# Designing a nanobody against a YpoC-like protein

The target was a YpoC-like domain-containing protein from Planococcaceae, possibly just one domain of it.

Target sequence: MPSQKLTENEIAPFFAEWAVIREQLISLHRERSRQAAVTAADAIALYECLLLHCAEYDLMPVNGKERLHFIKANSGNYAAFRQLDELFSEMKKKIAVKRSQLNNANGAGAVPEGHGS

Starting nanobody, numbered sequentially like the target: QVQLQESGGGLVQPGGSLRLSCAASGSVSGILMQGWYRQPPGKQREWVATILAGGGTNYADSVKGRFAISRDNAKNTVYLQMNDLKPEDTAVYYCNAPQPSGISWGQGTQVTVSS

Predicted structure:
Amino acid sequence: MPSQKLTENEIAPFFAEWAVIREQLISLHRERSRQAAVTAADAIALYECLLLHCAEYDLMPVNGKERLHFIKANSGNYAAFRQLDELFSEMKKKIAVKRSQLNNANGAGAVPEGHGS
Amino acid sequence: QVQLQESGGGLVQPGGSLRLSCAASGSVSGILMQGWYRQPPGKQREWVATILAGGGTNYADSVKGRFAISRDNAKNTVYLQMNDLKPEDTAVYYCNAPQPSGISWGQGTQVTVSS
Repeated sequence: MPSQKLTENEIAPFFAEWAVIREQLISLHRERSRQAAVTAADAIALYECLLLHCAEYDLMPVNGKERLHFIKANSGNYAAFRQLDELFSEMKKKIAVKRSQLNNANGAGAVPEGHGS
Repeated sequence: QVQLQESGGGLVQPGGSLRLSCAASGSVSGILMQGWYRQPPGKQREWVATILAGGGTNYADSVKGRFAISRDNAKNTVYLQMNDLKPEDTAVYYCNAPQPSGISWGQGTQVTVSS
């Protein structure tokens, strides 16, 4: 079923892991640690797995390929981390919108409002 | 293309331990992350733990402190050490590995926690 790939159970692991890595990257960049590039590689790997998981639904942030290229080329850089954070946030929103669209397509259209909102 | 084979499931008493293994073969250099999921009887499959290629790990709240995911890169094998097992941990456990062509899944291994 299309919506099963985008269910909370299928998606939650990606964003739970990102929340952990994101906090690590914030701390590493504040310390100016060279480990930021190593941890960024984990984050990039996670983002690519999310893209592959969602690939059949054509989900991609605006200019996503060029932005990811920049991030990979500059992975120890704070600006690359900020771009990656934006990519995760944009994907989360696109997934939520697509999940809603798929659920509506599988059922009747808009539910009549007979008993409230 | 990656093939995954789980092992280590079985019957265990509450409070016991099991170690599950997930051996990967084929094009393993492209694996970015691996995970464990479980499907309890009559319920939907749920996430348990994840390990990244760089070594980062994360766990569902229900298993934190009891389960540990790890990887042996030389053997291309991911483990799930399960301690302090409870009846609600009874499920078929699956490992997976996302790839460019999609997510590879193992066949599943049954874990039954019963007195």

Every structure and binding effect described here is a computed prediction, not a measurement.

Mutant 1 was L52->F + G102->S, in the nanobody's CDR2 and CDR3. The starting design had no reliable pose, so neither old residue had known contacts. Once the pair was in the sequence, predicted affinity was far higher, and this became the baseline. F52 rested against the target's D42 and A45, while S102 only grazed the target's L52. The aromatic ring may have helped seat CDR2, but the two substitutions were not separated.

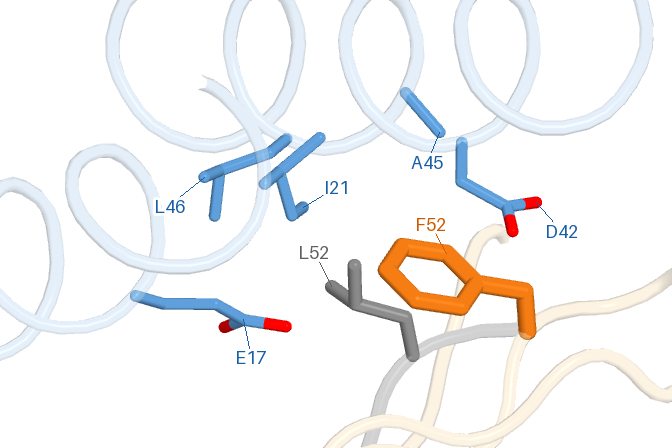
L52->F near target E17, I21, D42, A45 and L46, with the old side chain in gray, the new one in orange and target residues in blue. Dashes in these pictures mark polar contacts in a single prediction; the text goes by what most predictions agree on, which may be fewer bonds.

Mutant 2, Y59->P, replaced a CDR2 tyrosine that brushed target V20. As long as it was included, the binder was predicted to underperform the baseline. P59 made no lasting contact, although binder L32 now met target C49. Proline restricts the backbone and lacks an amide hydrogen, which may have disturbed this end of CDR2.

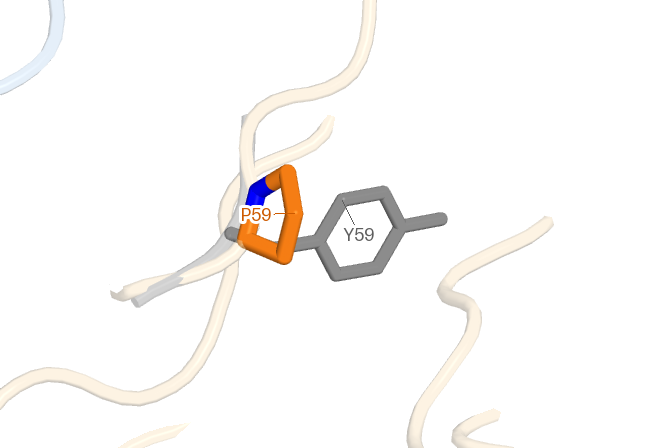
Y59->P, with no target residue near enough to draw.

Mutant 3, T50->A, changed a CDR2 threonine that lay against target E17 and hydrogen-bonded to it. Its predicted status was affinity far below the baseline. No reliable pose remained. Alanine has no hydroxyl to offer a carboxylate, so that bond may have been an important anchor.

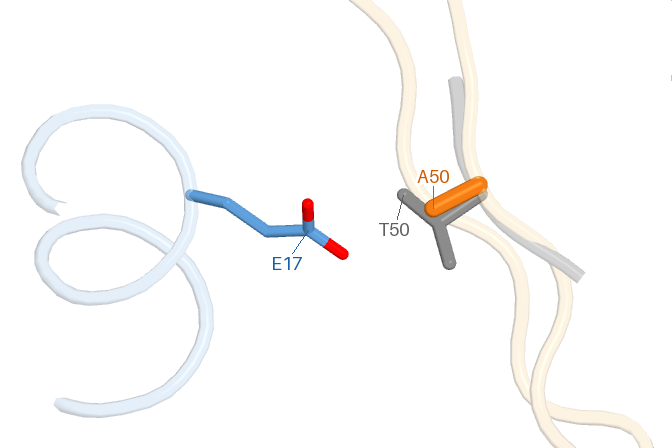
T50->A beside target E17.

Mutant 4 was M33->F + F52->M. M33 in CDR1 had touched target A45 and L46, and F52 had touched D42 and A45. The pair was predicted to weaken binding greatly. The model could no longer place the binder with confidence. Swapping a flexible chain and a rigid ring may have spoiled the fit around A45, though either change could have been responsible.

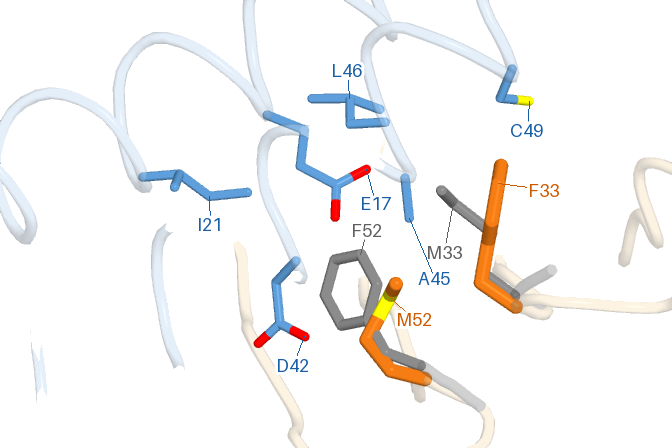
M33->F + F52->M laid onto the earlier pose, near target D42, A45, L46 and C49.

Mutant 5 was M33->Y + S101->M. M33 had sat against target A45 and L46, while S101 in CDR3 skimmed target L52. With both in the sequence, expected affinity was lower. Y33 kept the old contacts and added C49, M101 still only skimmed L52, and binder N58 reached target V20. The extra contacts did not explain the drop.

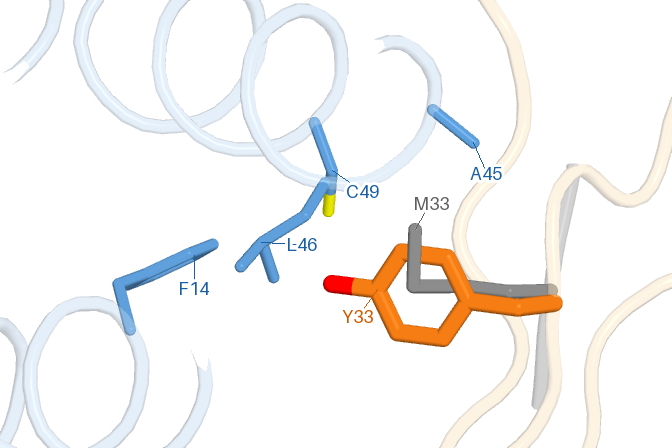
M33->Y among target F14, A45, L46 and C49.

Mutant 6, G54->S, changed a CDR2 glycine with no lasting target contact. With it included, the binder was predicted to outbind the baseline, and it became the new one. S54 formed a hydrogen bond to target D42. A small hydroxyl donor probably suited this acidic neighbor, adding a bond with little bulk.

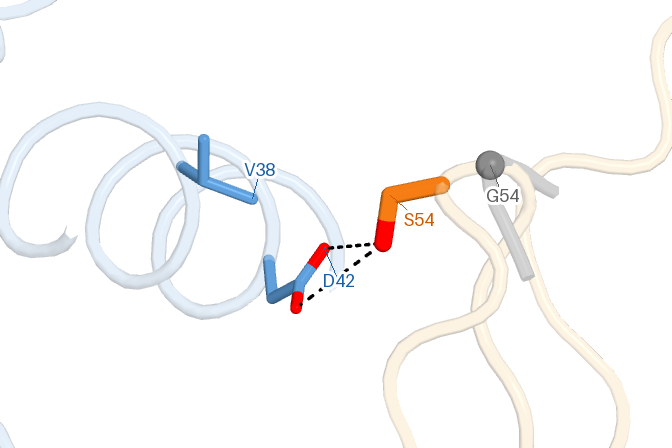
G54->S near target V38 and D42.

Mutant 7 was F52->L + Y59->E. F52 had leaned on target D42, and Y59 had brushed V20. The computed verdict was sharply diminished affinity. The pose shifted, L52 of the binder landed against target E17, and E59 had no stable partner. Binder Y37, R45 and W47 lost their respective contacts with target P13, N9 and A16. Losing the ring, or adding a negative charge opposite an acidic surface, could have unseated the binder.

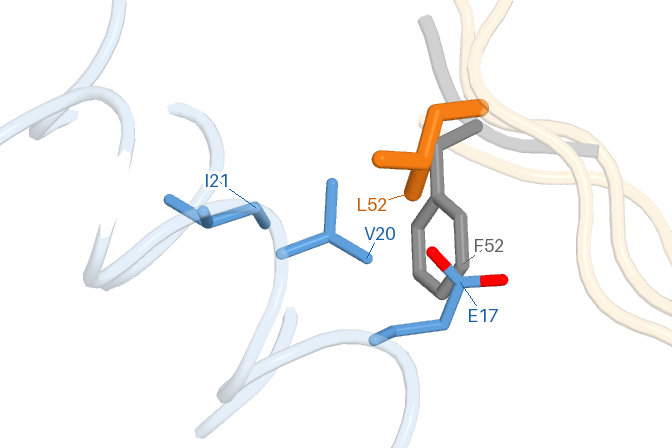
F52->L near target E17, V20 and I21, with the old binder laid onto the new pose.

Mutant 8, Q99->A, shortened a CDR3 glutamine that made only glancing contact with target L52. The substitution weakened predicted binding. A99 made the same faint contact, so the interface offered no clear explanation. Glutamine may have supported the loop's own shape.

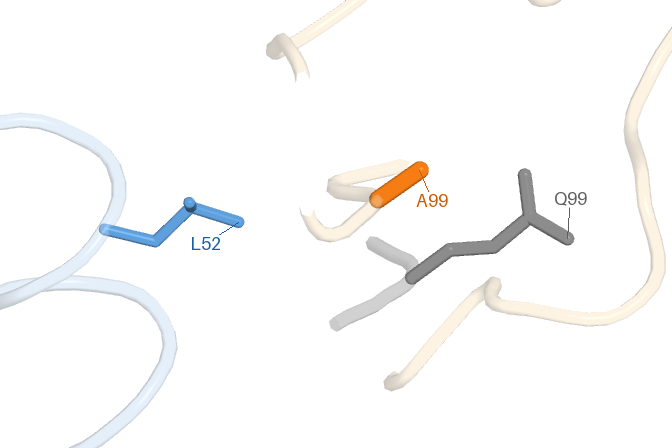
Q99->A near target L52.

Mutant 9 was N58->D + Y59->V, both in CDR2. N58 had hydrogen-bonded to target Q24, and Y59 had grazed V20. Once these were in place, predicted affinity was much lower. D58 kept the Q24 bond and touched V20, which V59 still grazed. Repulsion between D58 and the nearby target E17 was one possible cause, and the missing tyrosine another.

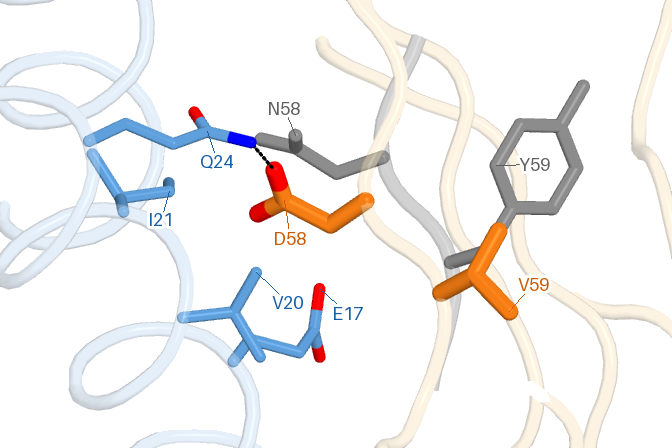
N58->D + Y59->V near target E17, V20, I21 and Q24.

Mutant 10, S54->K, replaced the serine bonded to target D42. As long as it carried this change, the binder was expected to fall far short of the baseline. It had no dependable pose. Lysine can pair with aspartate, but its long chain may not have fitted where glycine and serine did.

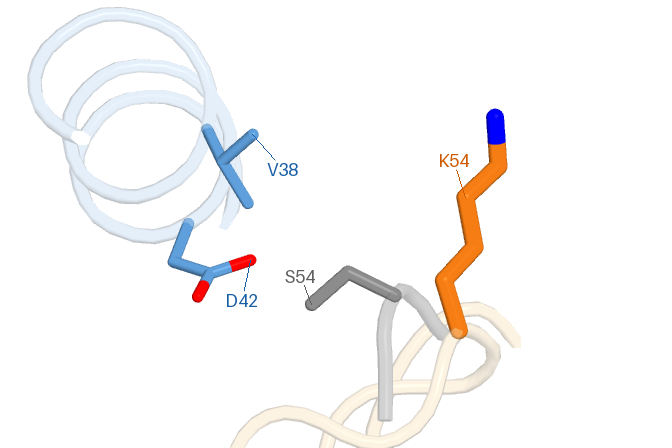
S54->K laid onto the earlier pose, near target V38 and D42.

Mutant 11, I103->Y, changed a CDR3 isoleucine nestled against target L52 and H53. Its modelled status was improved affinity, making it the new baseline. Y103 itself held no consistent contact, but binder N58 gained a hydrogen bond to target E17. The benefit was probably indirect, perhaps from the binder settling differently on the target.

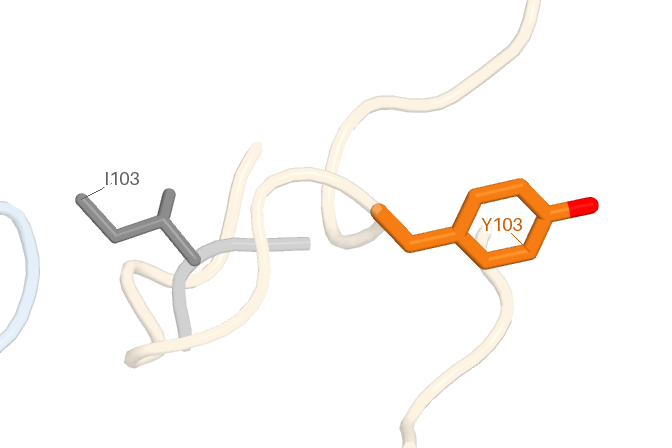
I103->Y with the old binder laid onto the new pose and no target residue close enough to draw.

Mutant 12 was G56->N + P98->R. G56 in CDR2 had just reached target D42, while P98 in CDR3 lay against F14 and C49. Together they weakened predicted binding. N56 hydrogen-bonded to D42, and R98 formed a salt bridge with E17 while still touching C49. Binder M33, Y37 and Y103 also gained contacts, but L32, T50 and F52 lost their packing against target C49, E17 and A45, respectively. The new interactions apparently did not make up for the disrupted fit.

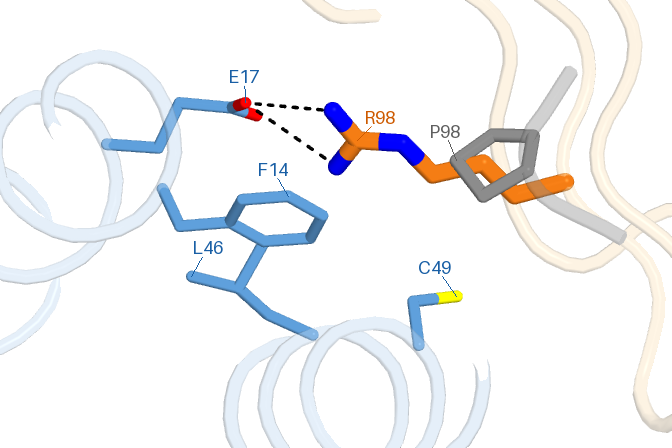
P98->R near target F14, E17, L46 and C49, with the old binder laid onto the new pose.

Mutant 13, T50->H, replaced the threonine that touched and hydrogen-bonded to target E17. With histidine there, computed affinity was far lower. H50 kept both interactions, but binder N58 lost its bond to E17. Since alanine had also fared badly, the site seemed to need both a hydrogen-bond donor and a compact shape.

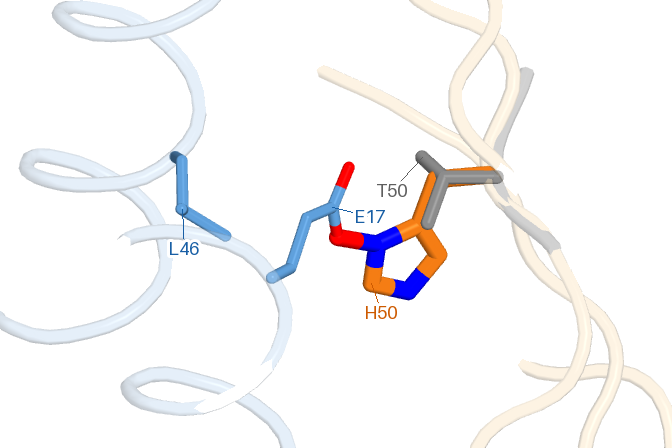
T50->H near target E17 and L46.

Mutant 14 was P98->R + S101->D. P98 had rested on target F14 and C49, and S101 had no persistent contact. With the pair included, the binder was predicted to trail the baseline by a wide margin. R98 touched the same two residues, this time without a salt bridge, D101 found no partner, and binder N58 lost its bond to target E17. Proline's rigidity may have mattered, though neither arginine mutant tested that alone.

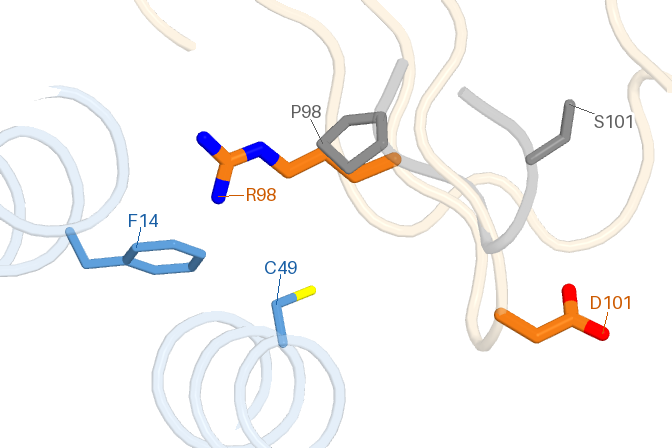
P98->R + S101->D near target F14 and C49, with the old binder laid onto the new pose.

Mutant 15 was V28->T + Y103->I, in CDR1 and CDR3. Neither old residue had a stable target contact. The predicted result was diminished affinity. T28 stayed out of contact, while I103 returned to target L52 and H53. Binder M33 gained target A45 as F52 lost it, and the bond from binder N58 to target E17 disappeared. This largely mirrored mutant 11, suggesting that reverting position 103 contributed.

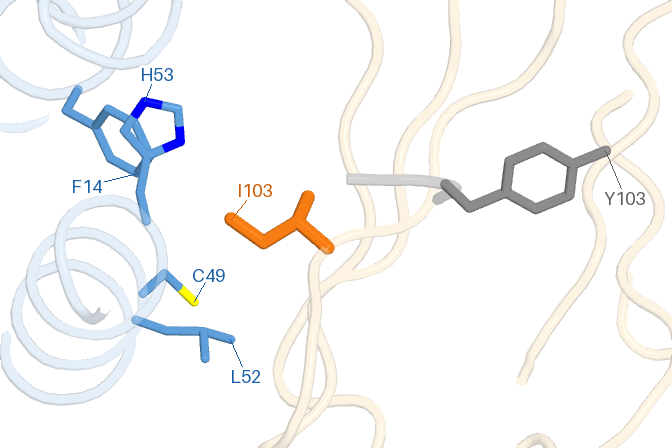
Y103->I near target F14, C49, L52 and H53, with the old binder laid onto the new pose.

Mutant 16, M33->N, replaced the methionine tucked against target F14, L46 and C49. It greatly weakened modelled binding. N33 retained only C49, binder F52 lost target A45, and N58 lost its bond to target E17. A short polar amide was probably a poor match for this hydrophobic patch. With the aromatic mutants also losing, methionine's flexible, nonpolar chain looked the best fit among those tried.

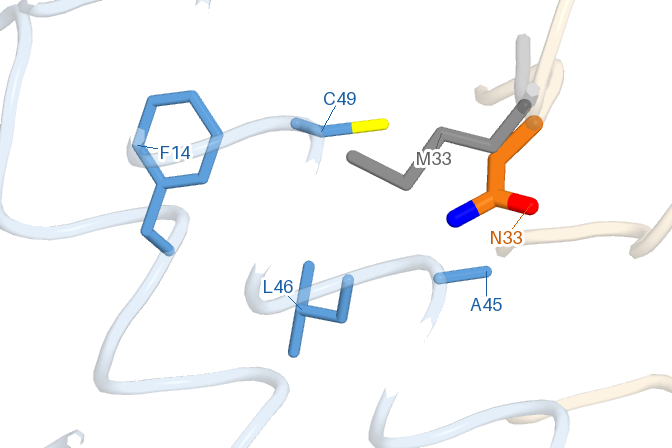
M33->N among target F14, A45, L46 and C49.

The best design overall was mutant 11, carrying L52->F + G54->S + G102->S + I103->Y. It had a confidently modelled interface and was predicted to bind far better than the start.

Final sequence: QVQLQESGGGLVQPGGSLRLSCAASGSVSGILMQGWYRQPPGKQREWVATIFASGGTNYADSVKGRFAISRDNAKNTVYLQMNDLKPEDTAVYYCNAPQPSSYSWGQGTQVTVSS

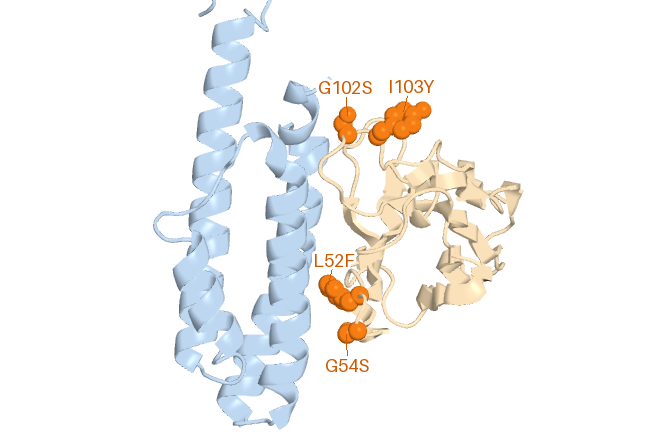
The final complex, with the target in pale blue, the binder in pale orange and side chains that differ from the start as orange spheres.

The predictions favored nonpolar side chains over the target's F14, A45, L46 and C49: flexible M33, aromatic F52, and L32 and P98 alongside. Acidic target residues were best met by compact, neutral donors, with T50 and N58 bonding to E17 and S54 to D42. N58 also bonded to target Q24. The framework contributed too, although it was never varied: Y37 and W47 covered target P13, W47 extended across A16, E17 and V20, and R45 and W105 engaged E10. In CDR3, P100 touched target L52, while Q99 and Y103 were preferred despite little direct contact.

The predictions argued against shrinking or enlarging binder T50, putting lysine at 54 or asparagine at 33, and putting proline at 59. Rings at 33, arginine at 98, acids at 58, 59 or 101, and replacements for F52 appeared only in losing combinations, so those warnings were less certain. Overall, preserving the hydrophobic fit and the bonds around target E17 and D42 was favored over simply adding contacts.